Biochemist: The target is a PRC-barrel domain-containing protein from Selenomonadales.

Target sequence: MQKIRDLLGLPVLETKNGTQIGEVQEVIVDIDQASVRGIIIANANWFTSEQGIAFNNLHSIGRDAVMVRDAEVIQGVSEFISSDSKVYRLNELLDKHIFTESGLQLGALVDLGFESVTGEIKAYHVSDGVLTDLLYGRMSLPLPQAQIVGQDKVIVPESMAKLLHTETELS

Starting binder: PTALEMFIQDMEVFEEQFVEHLQENLQELEDAINDGDSSEEDVEEAIQKLVDFFKNGYRMVKVIVRRFKRRLKAELNQ

Folding the sequences together gives this model.
Amino acid sequence: MQKIRDLLGLPVLETKNGTQIGEVQEVIVDIDQASVRGIIIANANWFTSEQGIAFNNLHSIGRDAVMVRDAEVIQGVSEFISSDSKVYRLNELLDKHIFTESGLQLGALVDLGFESVTGEIKAYHVSDGVLTDLLYGRMSLPLPQAQIVGQDKVIVPESMAKLLHTETELS
Amino acid sequence: PTALEMFIQDMEVFEEQFVEHLQENLQELEDAINDGDSSEEDVEEAIQKLVDFFKNGYRMVKVIVRRFKRRLKAELNQ
């Protein structure tokens, strides 16, 4: 299981010609489908409309690079994130505070765990502060089946509080 | 080159592109304002293009900073 933030800044390489066609600028996630929808890339044409690659058009996601077969898979971002209401840029989700329905704060959303082959999002990585992370490690929360994503907050079912655990204990 | 030298070079390239395309966007806005037959919608569209350009620039600066941080971390770990 990889962390979605580790994709940021990876080179995007084309196997057809052996060239770098950009780098990962952002990751687009679909919270309702619990999946990576695609990536936004940075390239020499940053000053025009945003360009991206749909997840299904990626060849593979490695530790050090994202691979595609051909640069022709690059498309306008609006083509794959159009009117879907539960599609988010990773940076829109990060640093939101997670609360239960009763107002219990579980911490801040600082990363997502995902399966790079399928694009399935598996977990929220949660931080309750720098000192807590150093003493006890970062926490993990299984992806809730229902949630409300607001501007600054994520509200999860009360039952999720008991599922919060250290990353070393599960997955 | 060092991670810092690469960062400075990336920012110099960005600055040149930013200034060039800002001037183009401002020229389009000026043209929309000064066209005798321009609608309010035409001017608003030119303003929106300028806003989108600034958003794209901000995103590219974040990319350059992330690139610098990664290179610096690798350099310090040798």

Structural biologist: Every structure and outcome here is a computed prediction, not a laboratory measurement.

Biochemist: The binder's Gln17, on helix 1, rests against target Trp46 and hydrogen-bonds to it. Would Gln17Phe be worth keeping?

Structural biologist: No, predicted binding declines sharply, and the binder can't be placed reliably. Phenylalanine has no polar group, so this spot may need more than bulk.

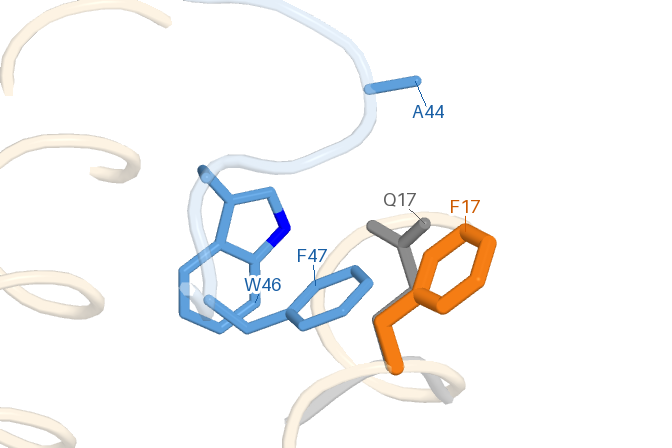
Gln17Phe overlaid on the parent's pose, with the old side chain gray, the new one orange, and target Ala44, Trp46 and Phe47 blue. Dashes in these pictures mark polar contacts in a single prediction; some don't hold up in repeat predictions, and the text doesn't count them.

Biochemist: On binder helix 2, Arg59 forms a salt bridge with target Glu50, near the target's like-charged Arg89. Is Arg59Lys a gain, a loss or neutral?

Structural biologist: Neutral, as modelled, so the parent stays. Lysine keeps both the bridge and the nearby like charge, which probably explains it.

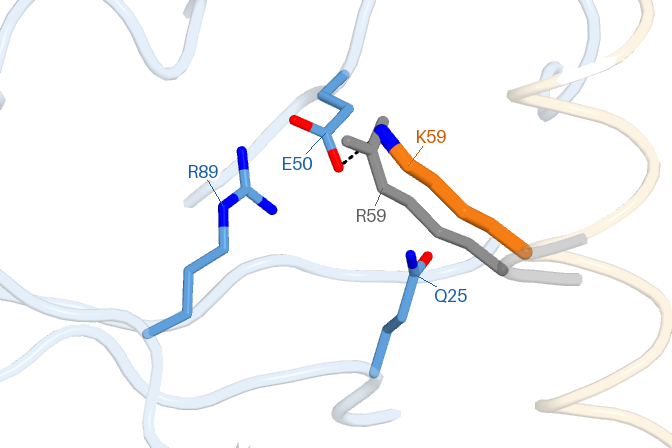
Arg59Lys beside target Gln25, Glu50 and Arg89.

Biochemist: Does removing that charge with Arg59Ala hurt or help?

Structural biologist: Neither, by prediction. Alanine only grazes target Gln25, and binder Arg70 loses its hydrogen bond to target Gly9. Less repulsion may offset the missing bridge.

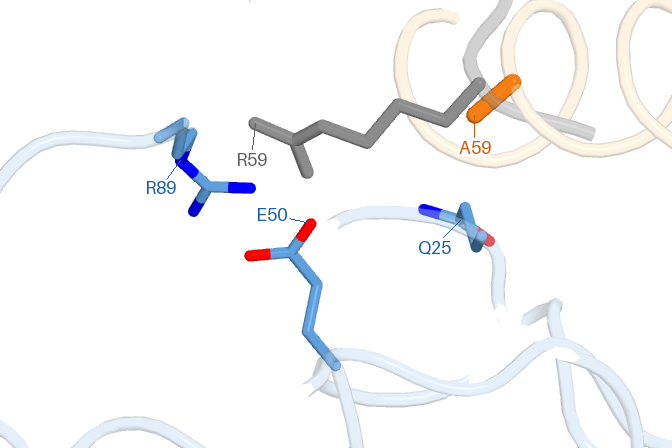
Arg59Ala beside target Gln25, Glu50 and Arg89.

Biochemist: Binder Phe14 lies against target Trp46, Gly57 brushes it, and Arg70 hydrogen-bonds to the backbone of target Gly9. Would Phe14Val, Gly57Ala and Arg70Phe together be worth adopting?

Structural biologist: No, computed binding is far worse, with no dependable pose. Losing an aromatic contact or the hydrogen bond could matter, but this design can't separate the swaps.

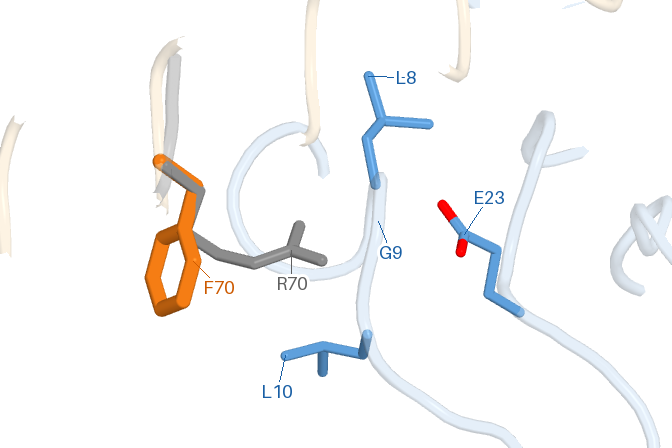
Arg70Phe overlaid on the parent's pose, near target Leu8, Gly9, Leu10 and Glu23.

Biochemist: Val13, on binder helix 1, has no steady target contact. How would you label Val13Glu?

Structural biologist: Neutral in the prediction. Glutamate finds no partner either. Binder Gln17 loses its hydrogen bond to target Trp46, so that bond alone seems dispensable.

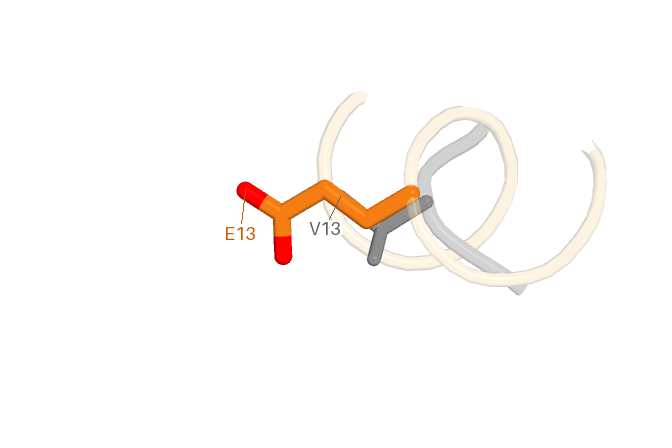
Val13Glu, with no target residue close enough to draw.

Biochemist: Binder Phe53 touches target Trp46 and Phe47, Arg59 pairs with target Glu50, and Arg66 touches target Leu8. Do Phe53Ile, Arg59Trp and Arg66Ile together hurt or help?

Structural biologist: Neither; predicted binding holds, and the parent stays. The pose shifts, with Ile53 disengaged and Ile66 still on target Leu8. Trp59 nestles against target Leu8, Glu26, Leu90, Asn91 and Leu94, hydrogen-bonding to Glu26 and the Gln25 backbone. Binder Gln17 and Phe18 stop packing against target Trp46, and Gln17 bonds to the target backbone instead. Gains and losses may cancel.

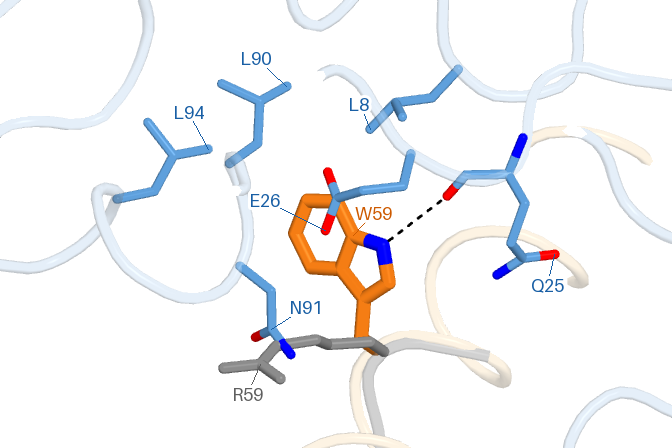
Arg59Trp among target Leu8, Gln25, Glu26, Leu90, Asn91 and Leu94, with the parent overlaid on the new pose.

Biochemist: Binder Arg67, on helix 2, makes a salt bridge with target Glu23. Is Arg67Ala one to keep?

Structural biologist: No, expected binding falls steeply, and no convincing pose emerges. Alanine can't pair with a carboxylate, so the bridge probably helps anchor this parent.

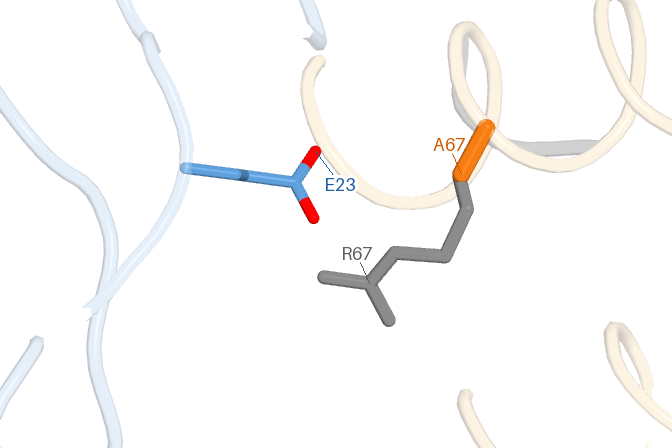
Arg67Ala overlaid on the parent's pose, near target Glu23.

Biochemist: Binder Gln17, Arg66 and Arg70 contact target Trp46, Leu8 and Gly9, respectively. Is combining Gln17Gly, Arg66Gln and Arg70His a gain, a loss or neutral?

Structural biologist: A large predicted loss, with the placement uncertain. Both ends of the interface may loosen, though no single swap can be blamed.

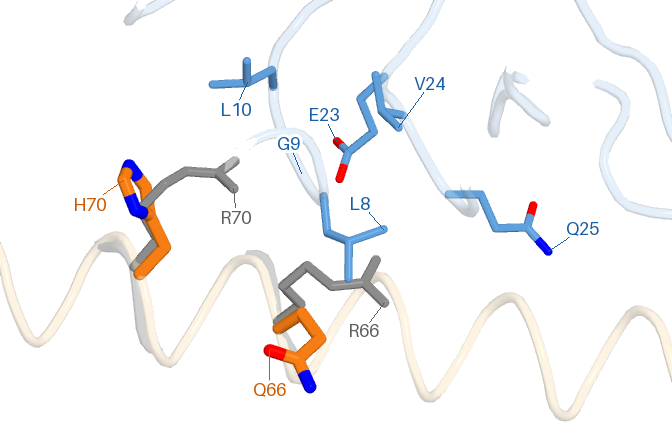
Arg66Gln and Arg70His overlaid on the parent's pose, near target Leu8, Gly9, Glu23 and Gln25.

Biochemist: Met60, on binder helix 2, leans on target Trp46. Does Met60Tyr hurt or help?

Structural biologist: It helps predicted binding, and this design becomes the parent. Tyrosine touches target Ala42 as well as Trp46; its broad, rigid ring probably covers this patch better than flexible methionine.

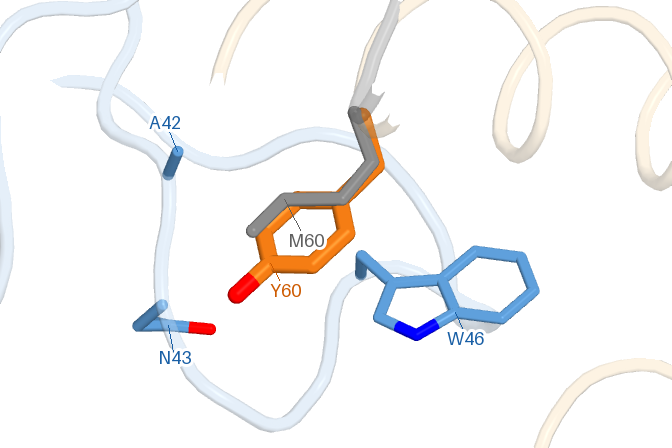
Met60Tyr beside target Ala42, Asn43 and Trp46.

Biochemist: Binder Phe18 and Tyr60 both touch target Trp46, while Asn56 hydrogen-bonds to the backbone of target Thr48. Would Phe18Ser, Asn56Leu and Tyr60Val be worth keeping together?

Structural biologist: No, modelled binding drops heavily, leaving no trustworthy pose. Removing two rings and an amide plausibly weakens the grip on that target loop, but each swap's share is unknown.

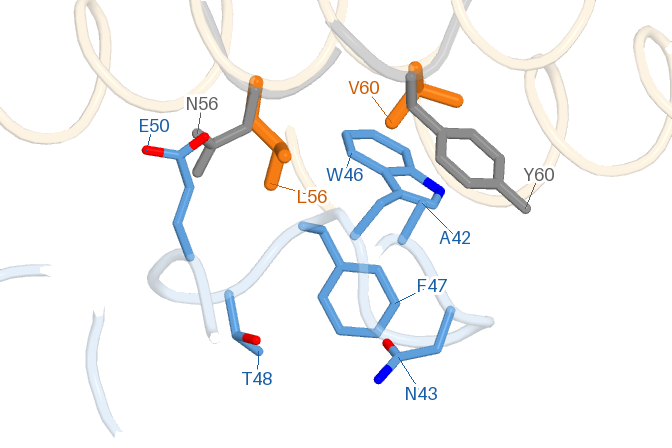
Asn56Leu and Tyr60Val overlaid on the parent's pose, near target Ala42, Trp46, Phe47 and Thr48.

Biochemist: His21, on binder helix 1, sits against target Phe47. Which label does His21Trp get?

Structural biologist: Loss, and a large one by prediction. The binder has no well-defined placement; perhaps the larger indole doesn't fit beside Phe47.

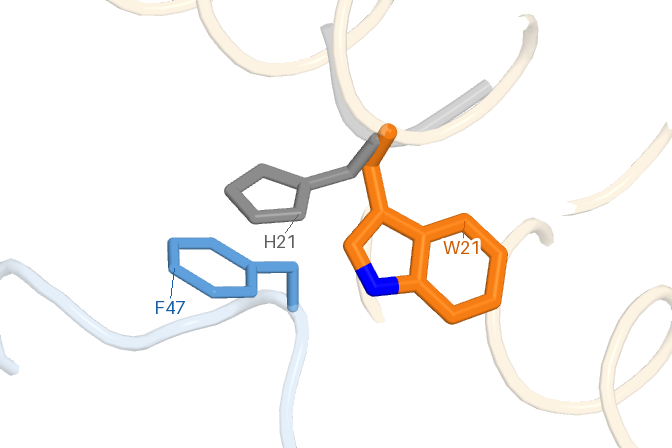
His21Trp beside target Phe47.

Biochemist: Val63, on binder helix 2, touches target Glu23, Gln25 and Ala42. Does Val63Tyr help or hurt?

Structural biologist: It helps, as computed, and joins Tyr60 in the parent. Tyrosine keeps those contacts and adds a hydrogen bond to Glu23, on a target strand, while binder Arg70 gains a salt bridge there. That likely outweighs Tyr60 leaving target Ala42 and Arg59 trading target Glu50 for contact with target Arg89.

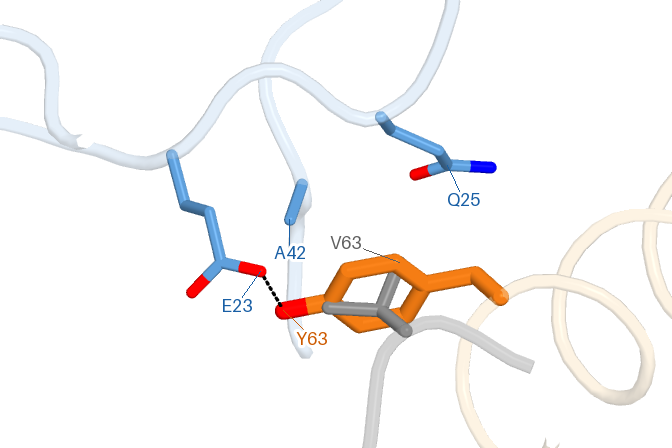
Val63Tyr beside target Glu23, Gln25 and Ala42.

Biochemist: Val65, on the same binder helix, makes no lasting target contact. Would you keep Val65Gln?

Structural biologist: Yes, predicted binding improves, so it enters the parent. Glutamine makes no steady contact either, so contacts don't explain this. It may suit a helix better than branched valine.

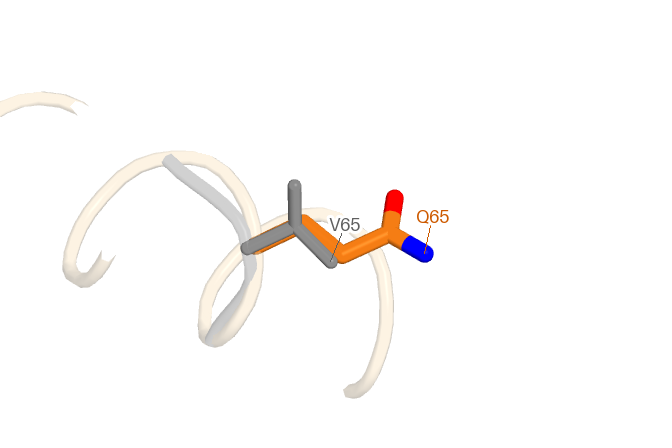
Val65Gln, with no target residue near enough to show.

Biochemist: Binder Tyr60 still rests on target Trp46. Is Tyr60Leu a gain, a loss or neutral?

Structural biologist: A large computed loss. Leucine touches target Trp46 and Phe47, but the pose shifts. Despite some new contacts along helix 1, binder Gln17 loses its hold on target Trp46 and the Ala44 backbone. The tyrosine ring may keep this loop aligned with the binder.

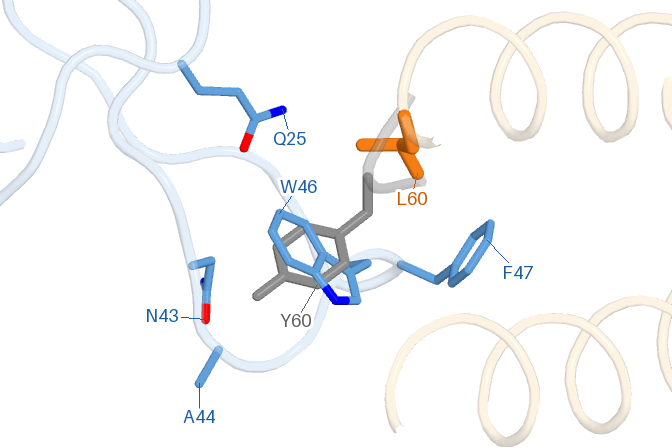
Tyr60Leu beside target Gln25, Asn43, Ala44, Trp46 and Phe47.

Biochemist: The parent's Gln17 hydrogen-bonds to target Trp46 and the Ala44 backbone, and lies against target Trp46 and Phe47. Does Gln17Met hurt or help?

Structural biologist: It hurts predicted binding. Methionine touches both rings but makes neither hydrogen bond. As with phenylalanine, the missing amide is the likely cause.

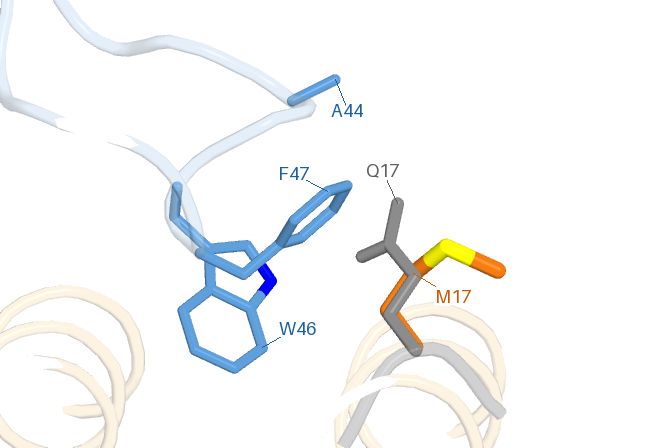
Gln17Met beside target Ala44, Trp46 and Phe47.

Biochemist: Binder Val19 and Leu22, on helix 1, and Ile64, on helix 2, lack steady target contacts. Are Val19Ile, Leu22Gly and Ile64Leu worth adopting together?

Structural biologist: Yes, modelled binding improves, and all three pass into the parent. None engages the target steadily, but binder Tyr60 now reaches target Ala44. The helices may settle differently, though no single swap can take credit.

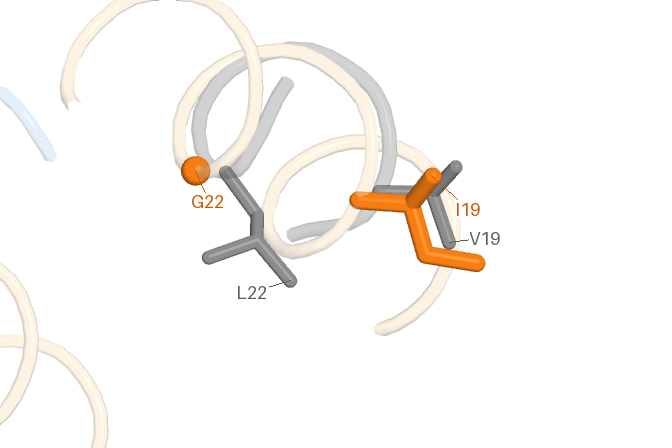
Val19Ile and Leu22Gly, with no target residue close enough to draw.

Biochemist: Gly57, on binder helix 2, just grazes target Trp46. How would you label Gly57Ala alone?

Structural biologist: Neutral by prediction, so glycine stays. Alanine rests against Trp46, where its methyl group apparently fits but adds little.

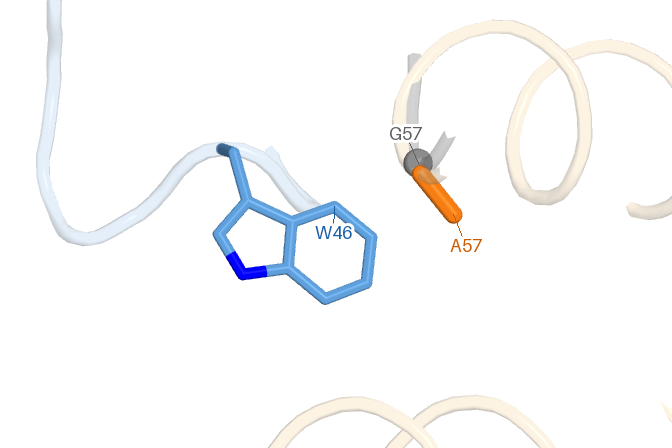
Gly57Ala beside target Trp46.

Biochemist: Which design comes out best overall?

Structural biologist: The one carrying Met60Tyr, Val63Tyr, Val65Gln, Val19Ile, Leu22Gly and Ile64Leu. It has a confidently modelled interface and is predicted to bind far better than the start.

Its sequence: PTALEMFIQDMEVFEEQFIEHGQENLQELEDAINDGDSSEEDVEEAIQKLVDFFKNGYRYVKYLQRRFKRRLKAELNQ

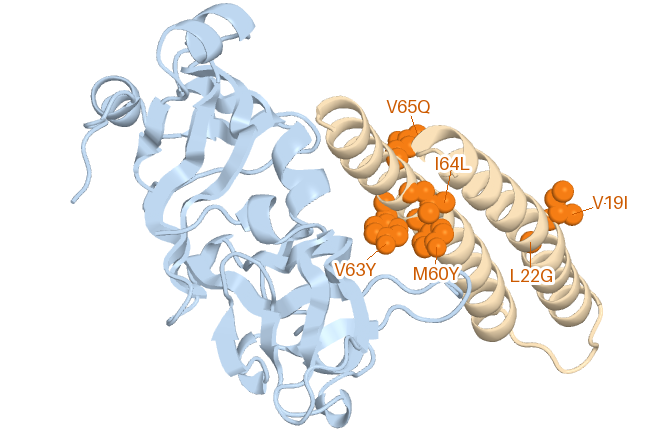
The whole final complex, with the target pale blue, the binder pale orange, and side chains that differ from the start as orange spheres.

Biochemist: What does this target want from a binder?

Structural biologist: The predictions favor surrounding the target's loop residues Trp46 and Phe47 with rings, here the binder's Phe14, Phe18, His21, Phe53 and Tyr60. Among them they favor glutamine at 17, whose amide can hydrogen-bond to the loop.

At target Glu23, they favor tyrosine at binder position 63 and a nearby arginine: Arg67 supplies the salt bridge at the start, and Arg70 in the best design. Binder position 59 tolerates varied side chains, and positions without direct contacts are worth exploring.

They disfavor hydrophobic replacements for the binder's Gln17, tryptophan at 21, leucine in place of Tyr60 and, at least in the starting design, trimming Arg67 to alanine.